# Minibinder variants against a Burkholderia deoxynucleotide monophosphate kinase

Target kinase: MTVKRLLLLSGAMRAGKSSVAYALKENHDFSGISSGGYLRTCGKRGAVSDMRSWLQETGDQLDIETDFAWVVDAVTIPAIAASPSVENWLFDAVRKPRQVEHFRAHFGQIVRHVHLSASEDVLRERYVVGVAPGDAAYVAAITHPNEIAARSLGAMADEIFDSTTLRASDIAARIIDAWLGVTHE

Starting binder: DSEALAEIYSRAVRVYFEYLRFERRRRSSSDDDDDDDESRLRSLRRRARAAVRALRSALRELRRSKSPEYDFVRPSFERIASKLRRAFGLDQ

In silico complex, binder last:
Amino acid sequence: MTVKRLLLLSGAMRAGKSSVAYALKENHDFSGISSGGYLRTCGKRGAVSDMRSWLQETGDQLDIETDFAWVVDAVTIPAIAASPSVENWLFDAVRKPRQVEHFRAHFGQIVRHVHLSASEDVLRERYVVGVAPGDAAYVAAITHPNEIAARSLGAMADEIFDSTTLRASDIAARIIDAWLGVTHE
Amino acid sequence: DSEALAEIYSRAVRVYFEYLRFERRRRSSSDDDDDDDESRLRSLRRRARAAVRALRSALRELRRSKSPEYDFVRPSFERIASKLRRAFGLDQ
């Protein structure tokens, strides 16, 4: 079997998930798994809402309908099966505890879950720069149930990294070192 | 060929998830249109039977050819086939 590593990322929006994922793909030979592509195939009739809201709602419905198993059964297993020579895989947006539980149940010891955190001030600053200003918009975003759930995943993660103080490339390197069991004996 | 394995698996999972959605709606609804429900269930059963056959055929071929993918896909293929057989009462 060729697959050796399956990394799950979680964390608040703007905590650096995309930057760490990019560093892992560019510098550490990881291939990404996208749930967004699967969600777009789920038959959205006359959808006029913004893409982010639609993907969240569709994912929530799949969570309910499949008991959270769709991230493994519909997205991850097919992706790995289609690329049997790829050894290192990254799923960069786990949002619910049951999703992580399914990954661990199906893949066992090749799974590692990393959670990214940053101070609230830093998260807010990153949000305002990246989108329209407004405390009300930020408050609405961080009180959304899916964002609250995503922020809570640190308690079950194998490791937590603070992107307030660490750059994404440094975090990616530390993830790899911890996984390989870098030994100084 | 690896894309064919992924598509065979994805097709089976899609049928099973459609069944779960159908069962959830049926359980929570006072819908009195049994003909629509029965027609939908027959269509799902036909697709499930075809999906189980495709899964088993793919596993047989991977085993015969000693493909390196066999050990990885076998547990997932067997699990989804078992779920489909139980959901629809299919013969093995």

All structures and binding effects were computed by a predictive model, and none was measured.

## 1. F17I

Binder F17, in helix 1, lay against target T66, W70 and A74. Carrying F17I, the binder was predicted to fall far short of the running best, at this point the starting design. It had no reliable bound pose. The shorter, β-branched isoleucine probably could not reach across this largely nonpolar patch.

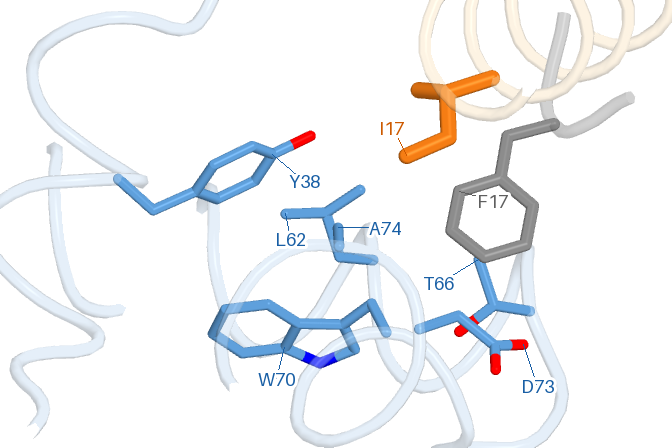
Binder F17I near target T66, W70 and A74, with the old side chain gray, the new one orange and target residues blue. Only one of the repeated predictions is pictured each time, with dashes for its possible hydrogen bonds; the text follows the consensus of the predictions, so the two can differ.

## 2. E3N+R79M

Binder E3 only grazed target A82, while R79, in helix 3, formed a salt bridge with target D73 and a hydrogen bond to H106. The replacements sharply lowered predicted affinity. The model could not settle on a placement. Methionine cannot supply arginine's polar interactions, making R79M the likelier cause, though it was not tested alone.

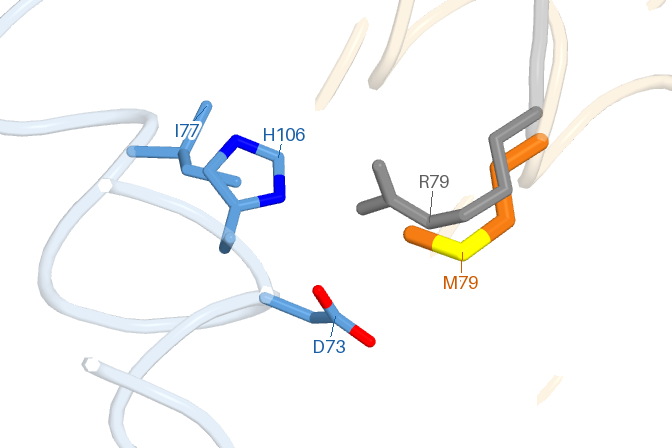
Binder R79M near target D73, I77 and H106.

## 3. E18Q+E69S

Binder E18 had no consistent target contact, and E69 rested on target P84. In the model, this variant engaged the target much more strongly than the running best did, and took its place. Q18 still made no lasting contact, and S69 just brushed P84. Both replacements removed a negative charge, but the contacts did not explain the gain.

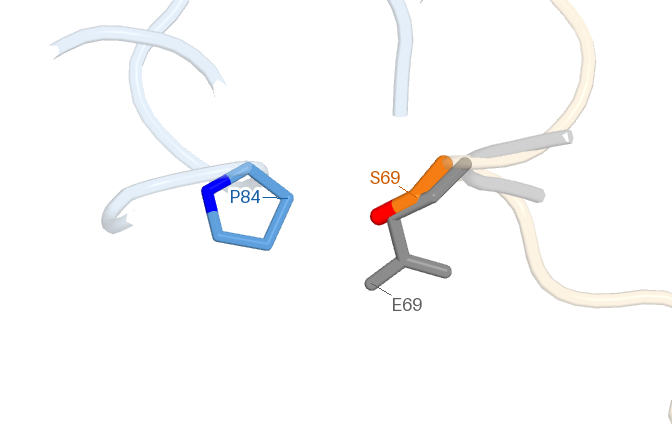
Binder E69S beside target P84.

## 4. Y9E+L20V+R21H

In binder helix 1, Y9 hydrogen-bonded to target D73 and packed against D73, I77 and P78. Binder L20 skimmed target E65 and T66, and R21 formed a salt bridge with E65. Relative to the running best, the replacements greatly weakened the predicted association. No dependable pose emerged. Trading a well-packed ring for a carboxylate beside target D73 was a plausible cause, although the other replacements may have contributed.

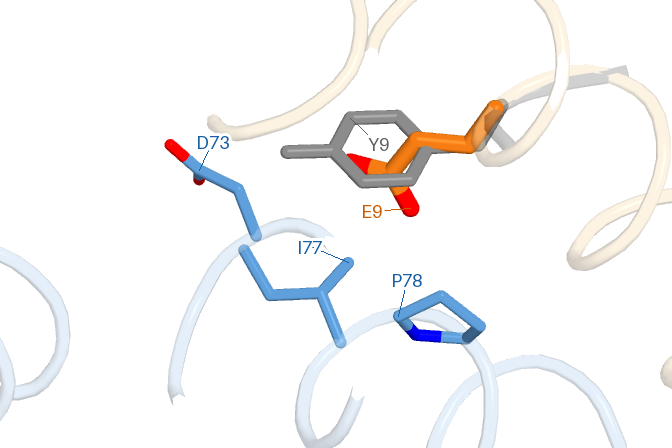
Binder Y9E, overlaid on the earlier design's pose, with target D73, I77 and P78.

## 5. R21Y+R79L

Binder R21 and R79 paired with target E65 and D73, respectively. The variant showed far poorer predicted binding. Its position on the target was uncertain. Neither new side chain could form a salt bridge, which may have mattered, but their separate effects were unresolved.

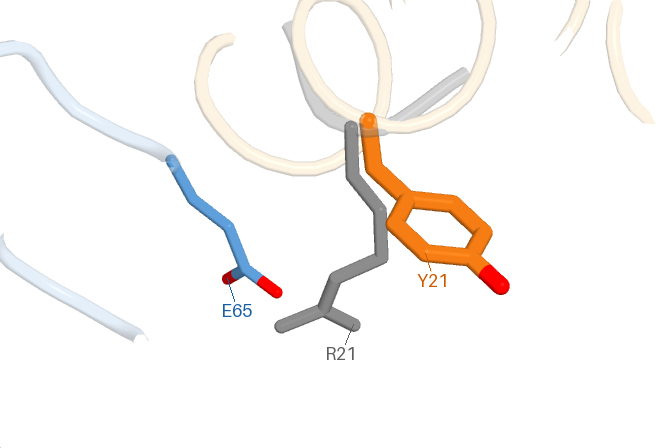
Binder R21Y, superimposed on the earlier design's pose, with target E65.

## 6. S2V+F17S

Binder S2 touched target A82 and P84 and hydrogen-bonded to the A82 backbone, while F17 covered target T66 and W70. With these replacements, the binder was expected to underperform the running best by a wide margin. No convincing complex was found. A small, polar serine probably left the patch under binder position 17 uncovered, though S2V could have shared the blame.

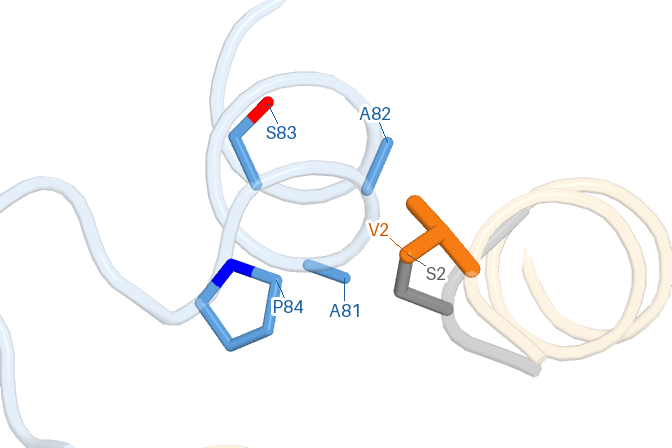
Binder S2V, laid onto the earlier design's pose, with target A81, A82, S83 and P84.

## 7. A6V+P68E+R79K

Binder A6 sat against target P78 and A82, P68 grazed target M1, and R79 held target D73 and H106. Together, the replacements cut computed affinity steeply. Binder V6 added contact with target A81, E68 remained peripheral, and K79 kept the salt bridge but lost the H106 hydrogen bond. Binder S2 left target P84, and Y9's hydrogen bond moved to the D73 backbone. Valine may have crowded the helices, or lysine may have been unable to bridge both of arginine's partners.

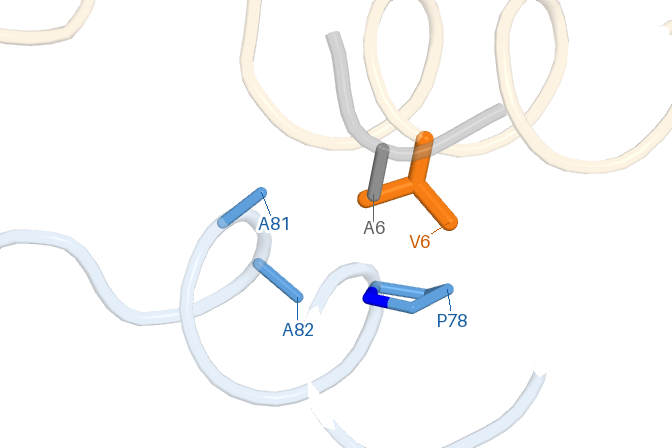
Binder A6V facing target P78, A81 and A82.

## 8. L20E+R21M+V73I

Binder L20 lay lightly on target E65 and T66, R21 paired with E65, and V73 just reached target A81. The variant was predicted to engage the target far less strongly than the running best did. It lacked a trustworthy pose. Adding an acid beside target E65 while removing the neighboring positive charge may have caused repulsion, though no replacement was isolated.

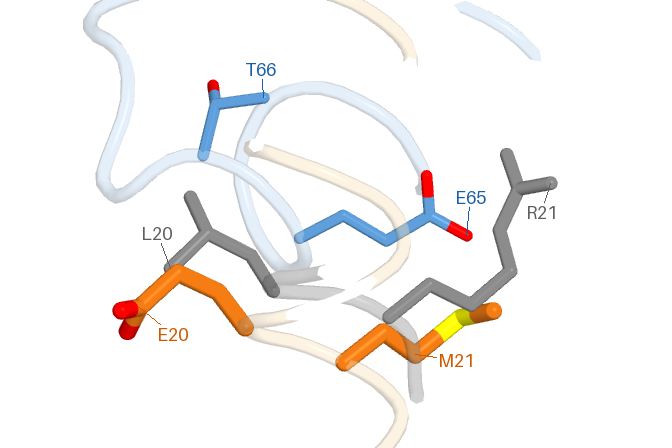
Binder R21M and L20E near target E65 and T66.

## 9. F17W+L20M

Binder F17 packed against target T66 and W70, and L20 brushed target E65 and T66. Relative to the running best, the pair severely weakened the modelled association. The binder could not be placed reliably. Tryptophan may have been too bulky here, although L20M could also have contributed.

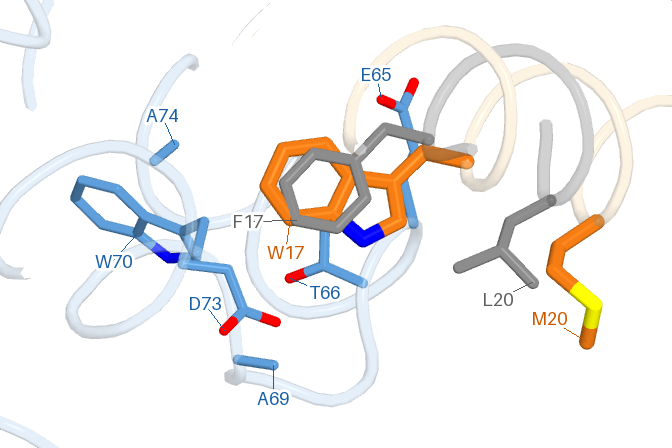
Binder F17W and L20M near target E65, T66, W70 and A74.

## 10. F72Y

Binder F72, in helix 3, nestled among target V3, I80, A81 and F107. The variant showed much poorer computed binding. Y72 left A81 and F107, picked up target M1, T2 and P84, and hydrogen-bonded to the backbone of I80, S83 and V86. Binder A6 gained contact with target A81. The hydroxyl apparently drew the ring away from its hydrophobic seat, and the new hydrogen bonds did not compensate.

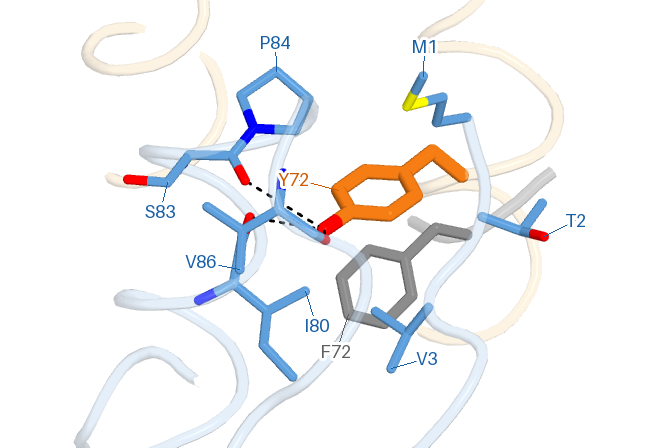
Binder F72Y among target M1, T2, V3, I80, S83, P84 and V86.

## 11. S2P

Binder S2, at the start of helix 1, touched target A82 and P84 and hydrogen-bonded to the A82 backbone. Carrying S2P, the binder was predicted to outperform the running best, and it was carried forward. P2 kept the packing without the hydrogen bond. Proline is well suited to a helix's first turn and may have stiffened it while offering a nonpolar face.

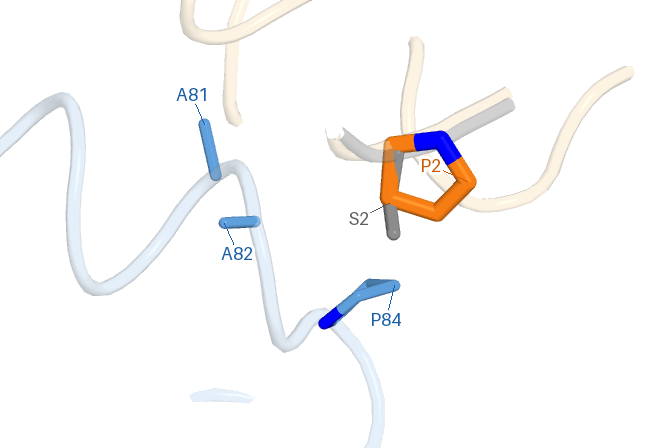
Binder S2P beside target A81, A82 and P84.

## 12. F72Y

With P2 now in place, binder F72 contacted target M1, V3, I80, A81 and F107. The replacement lowered predicted affinity substantially. Y72 packed against target T2, V3, I80 and P84, and binder R24 gained a hydrogen bond to the target I64 backbone. Displacement of the ring from F107 was again a likely cause.

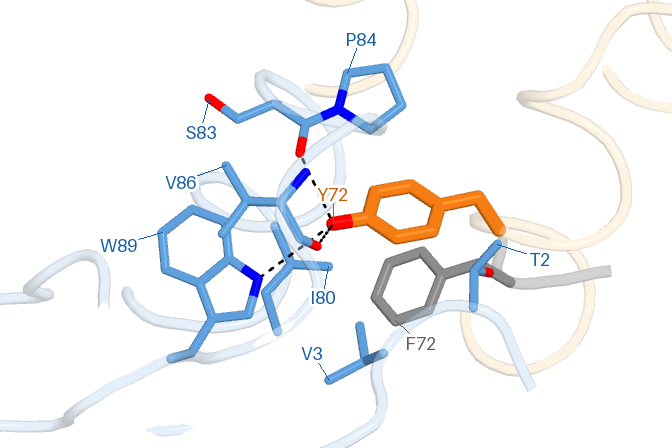
Binder F72Y near target T2, V3, I80 and P84.

## 13. P68T+F72Y+S76G

Binder P68 had no persistent target contact, and F72 occupied the site around target V3, I80 and F107. Binder S76 touched target I77 and hydrogen-bonded to H106. In the model, the variant engaged the target more strongly than the running best did, and replaced it.

Binder T68 packed against and hydrogen-bonded to target T2. Y72 now lay on target V3, F107 and I110, with a backbone hydrogen bond to H106, while G76 made only faint contact. In helix 1, binder A6 gained target A81, F17 gained L62, V13 lost D73, and Y9's hydrogen bond shifted to the D73 backbone. Glycine, one turn from Y72, may have made room for the ring to stay on F107. Since F72Y alone had twice scored much worse, its effect evidently depended on one or both companions.

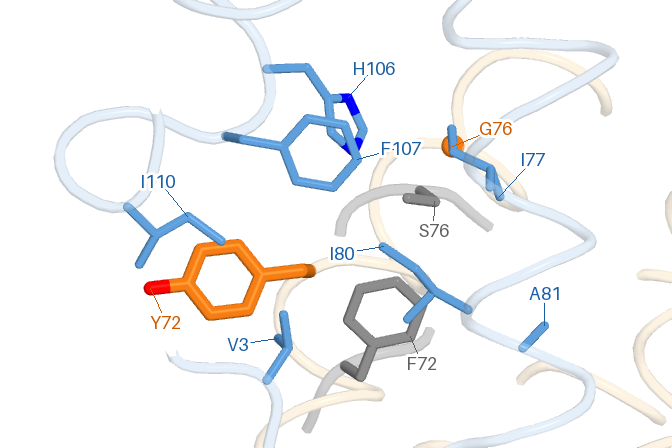
Binder F72Y and S76G near target V3, I77, H106, F107 and I110.

## 14. T68N+V73Y

Binder T68 hydrogen-bonded to target T2, and V73 packed against target I80 and A81. Relative to the running best, the replacements greatly weakened the expected association. No well-defined pose remained. Tyrosine may have overfilled the space against the target helix, though the effect of T68N could not be separated.

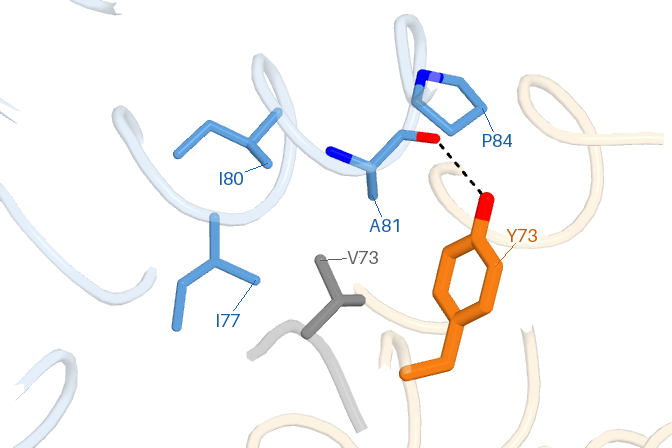
Binder V73Y near target I77, I80, A81 and P84.

## 15. F17M+R21I

Binder F17 covered target L62, T66, W70 and A74, while R21 paired with target E65 but also sat near the like-charged R45. The variant showed essentially unchanged predicted binding and was not kept. Binder M17 retained L62 and T66, and I21 still packed against E65. Relief of repulsion from R45 may have offset the lost contacts. Neither the ring nor this salt bridge was indispensable in this background.

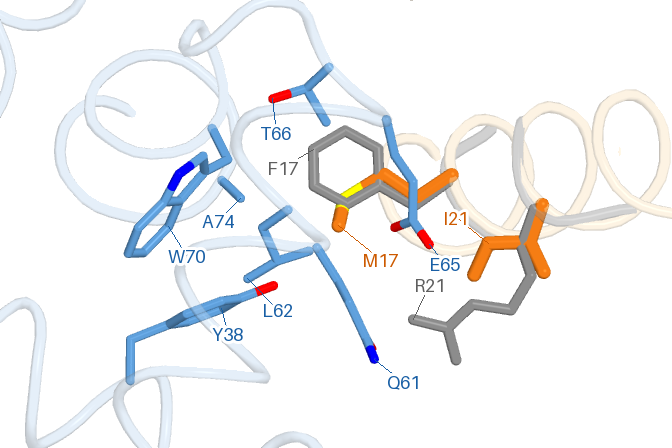
Binder F17M and R21I near target L62, E65, T66 and W70.

## 16. F17Y+T68P+V73L

Binder F17 spanned target L62, T66, W70 and A74, T68 held target T2, and V73 rested on target I80 and A81. With these replacements, the binder was predicted to roughly match the running best, which was retained. Y17 and L73 kept their predecessors' partners, and P68 packed against target M1, T2 and P84, with a backbone hydrogen bond to T2. Binder I80 gained target D73, while binder S69 lost its hold on target T2 and V3. Gains and losses seemingly balanced.

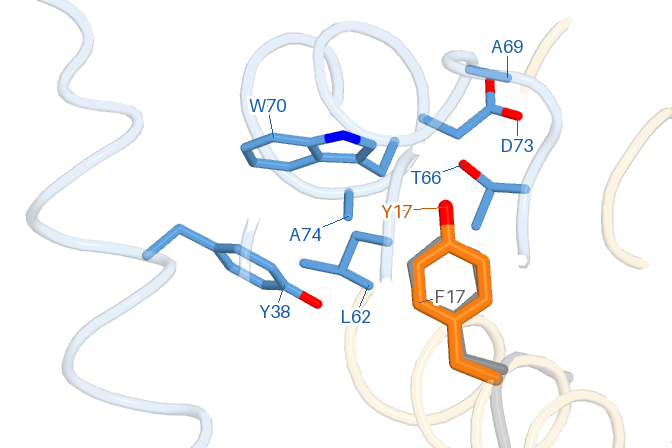
Binder F17Y near target L62, T66, W70 and A74.

## The best design and the target's preferences

The best design carried S2P+E18Q+P68T+E69S+F72Y+S76G. It had a confidently modelled interface and was predicted to bind far better than the start.

Final binder: DPEALAEIYSRAVRVYFQYLRFERRRRSSSDDDDDDDESRLRSLRRRARAAVRALRSALRELRRSKSTSYDYVRPGFERIASKLRRAFGLDQ

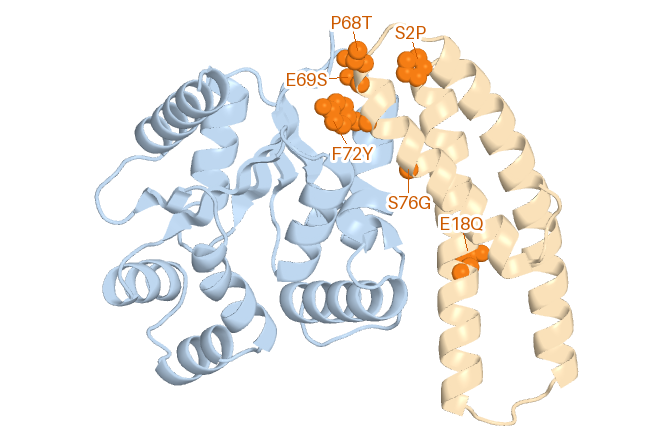
The final complex, with the target pale blue, the binder pale orange and side chains that differ from the start as orange spheres.

Along binder helix 1, the predictions favored proline at position 2 against target A82 and P84. The best design also kept small A6 against target P78, A81 and A82, and aromatic Y9 over target D73, I77 and P78. Binder position 17 appeared to need a long, largely nonpolar side chain over target L62 and T66. Phenylalanine served, tyrosine and methionine were tolerated in combinations, and isoleucine was disfavored, as were variants containing serine or tryptophan. Binder R21's salt bridge with target E65 seemed negotiable.

Around binder helix 3, the predictions favored an aromatic ring at position 72 seated on target V3 and F107, with tyrosine favored only alongside T68 and G76. Binder T68 and S69 supplied small polar side chains near target T2, V3 and P84, and position 73 accommodated valine or, in combination, leucine against target I80 and A81. Binder R79 linked target D73 and H106, and every variant replacing it fared far worse, though each carried other replacements.

The predictions argued against acids facing target E65 or D73, very bulky rings at binder positions 17 or 73, and hydrogen bonds gained at the expense of hydrophobic packing.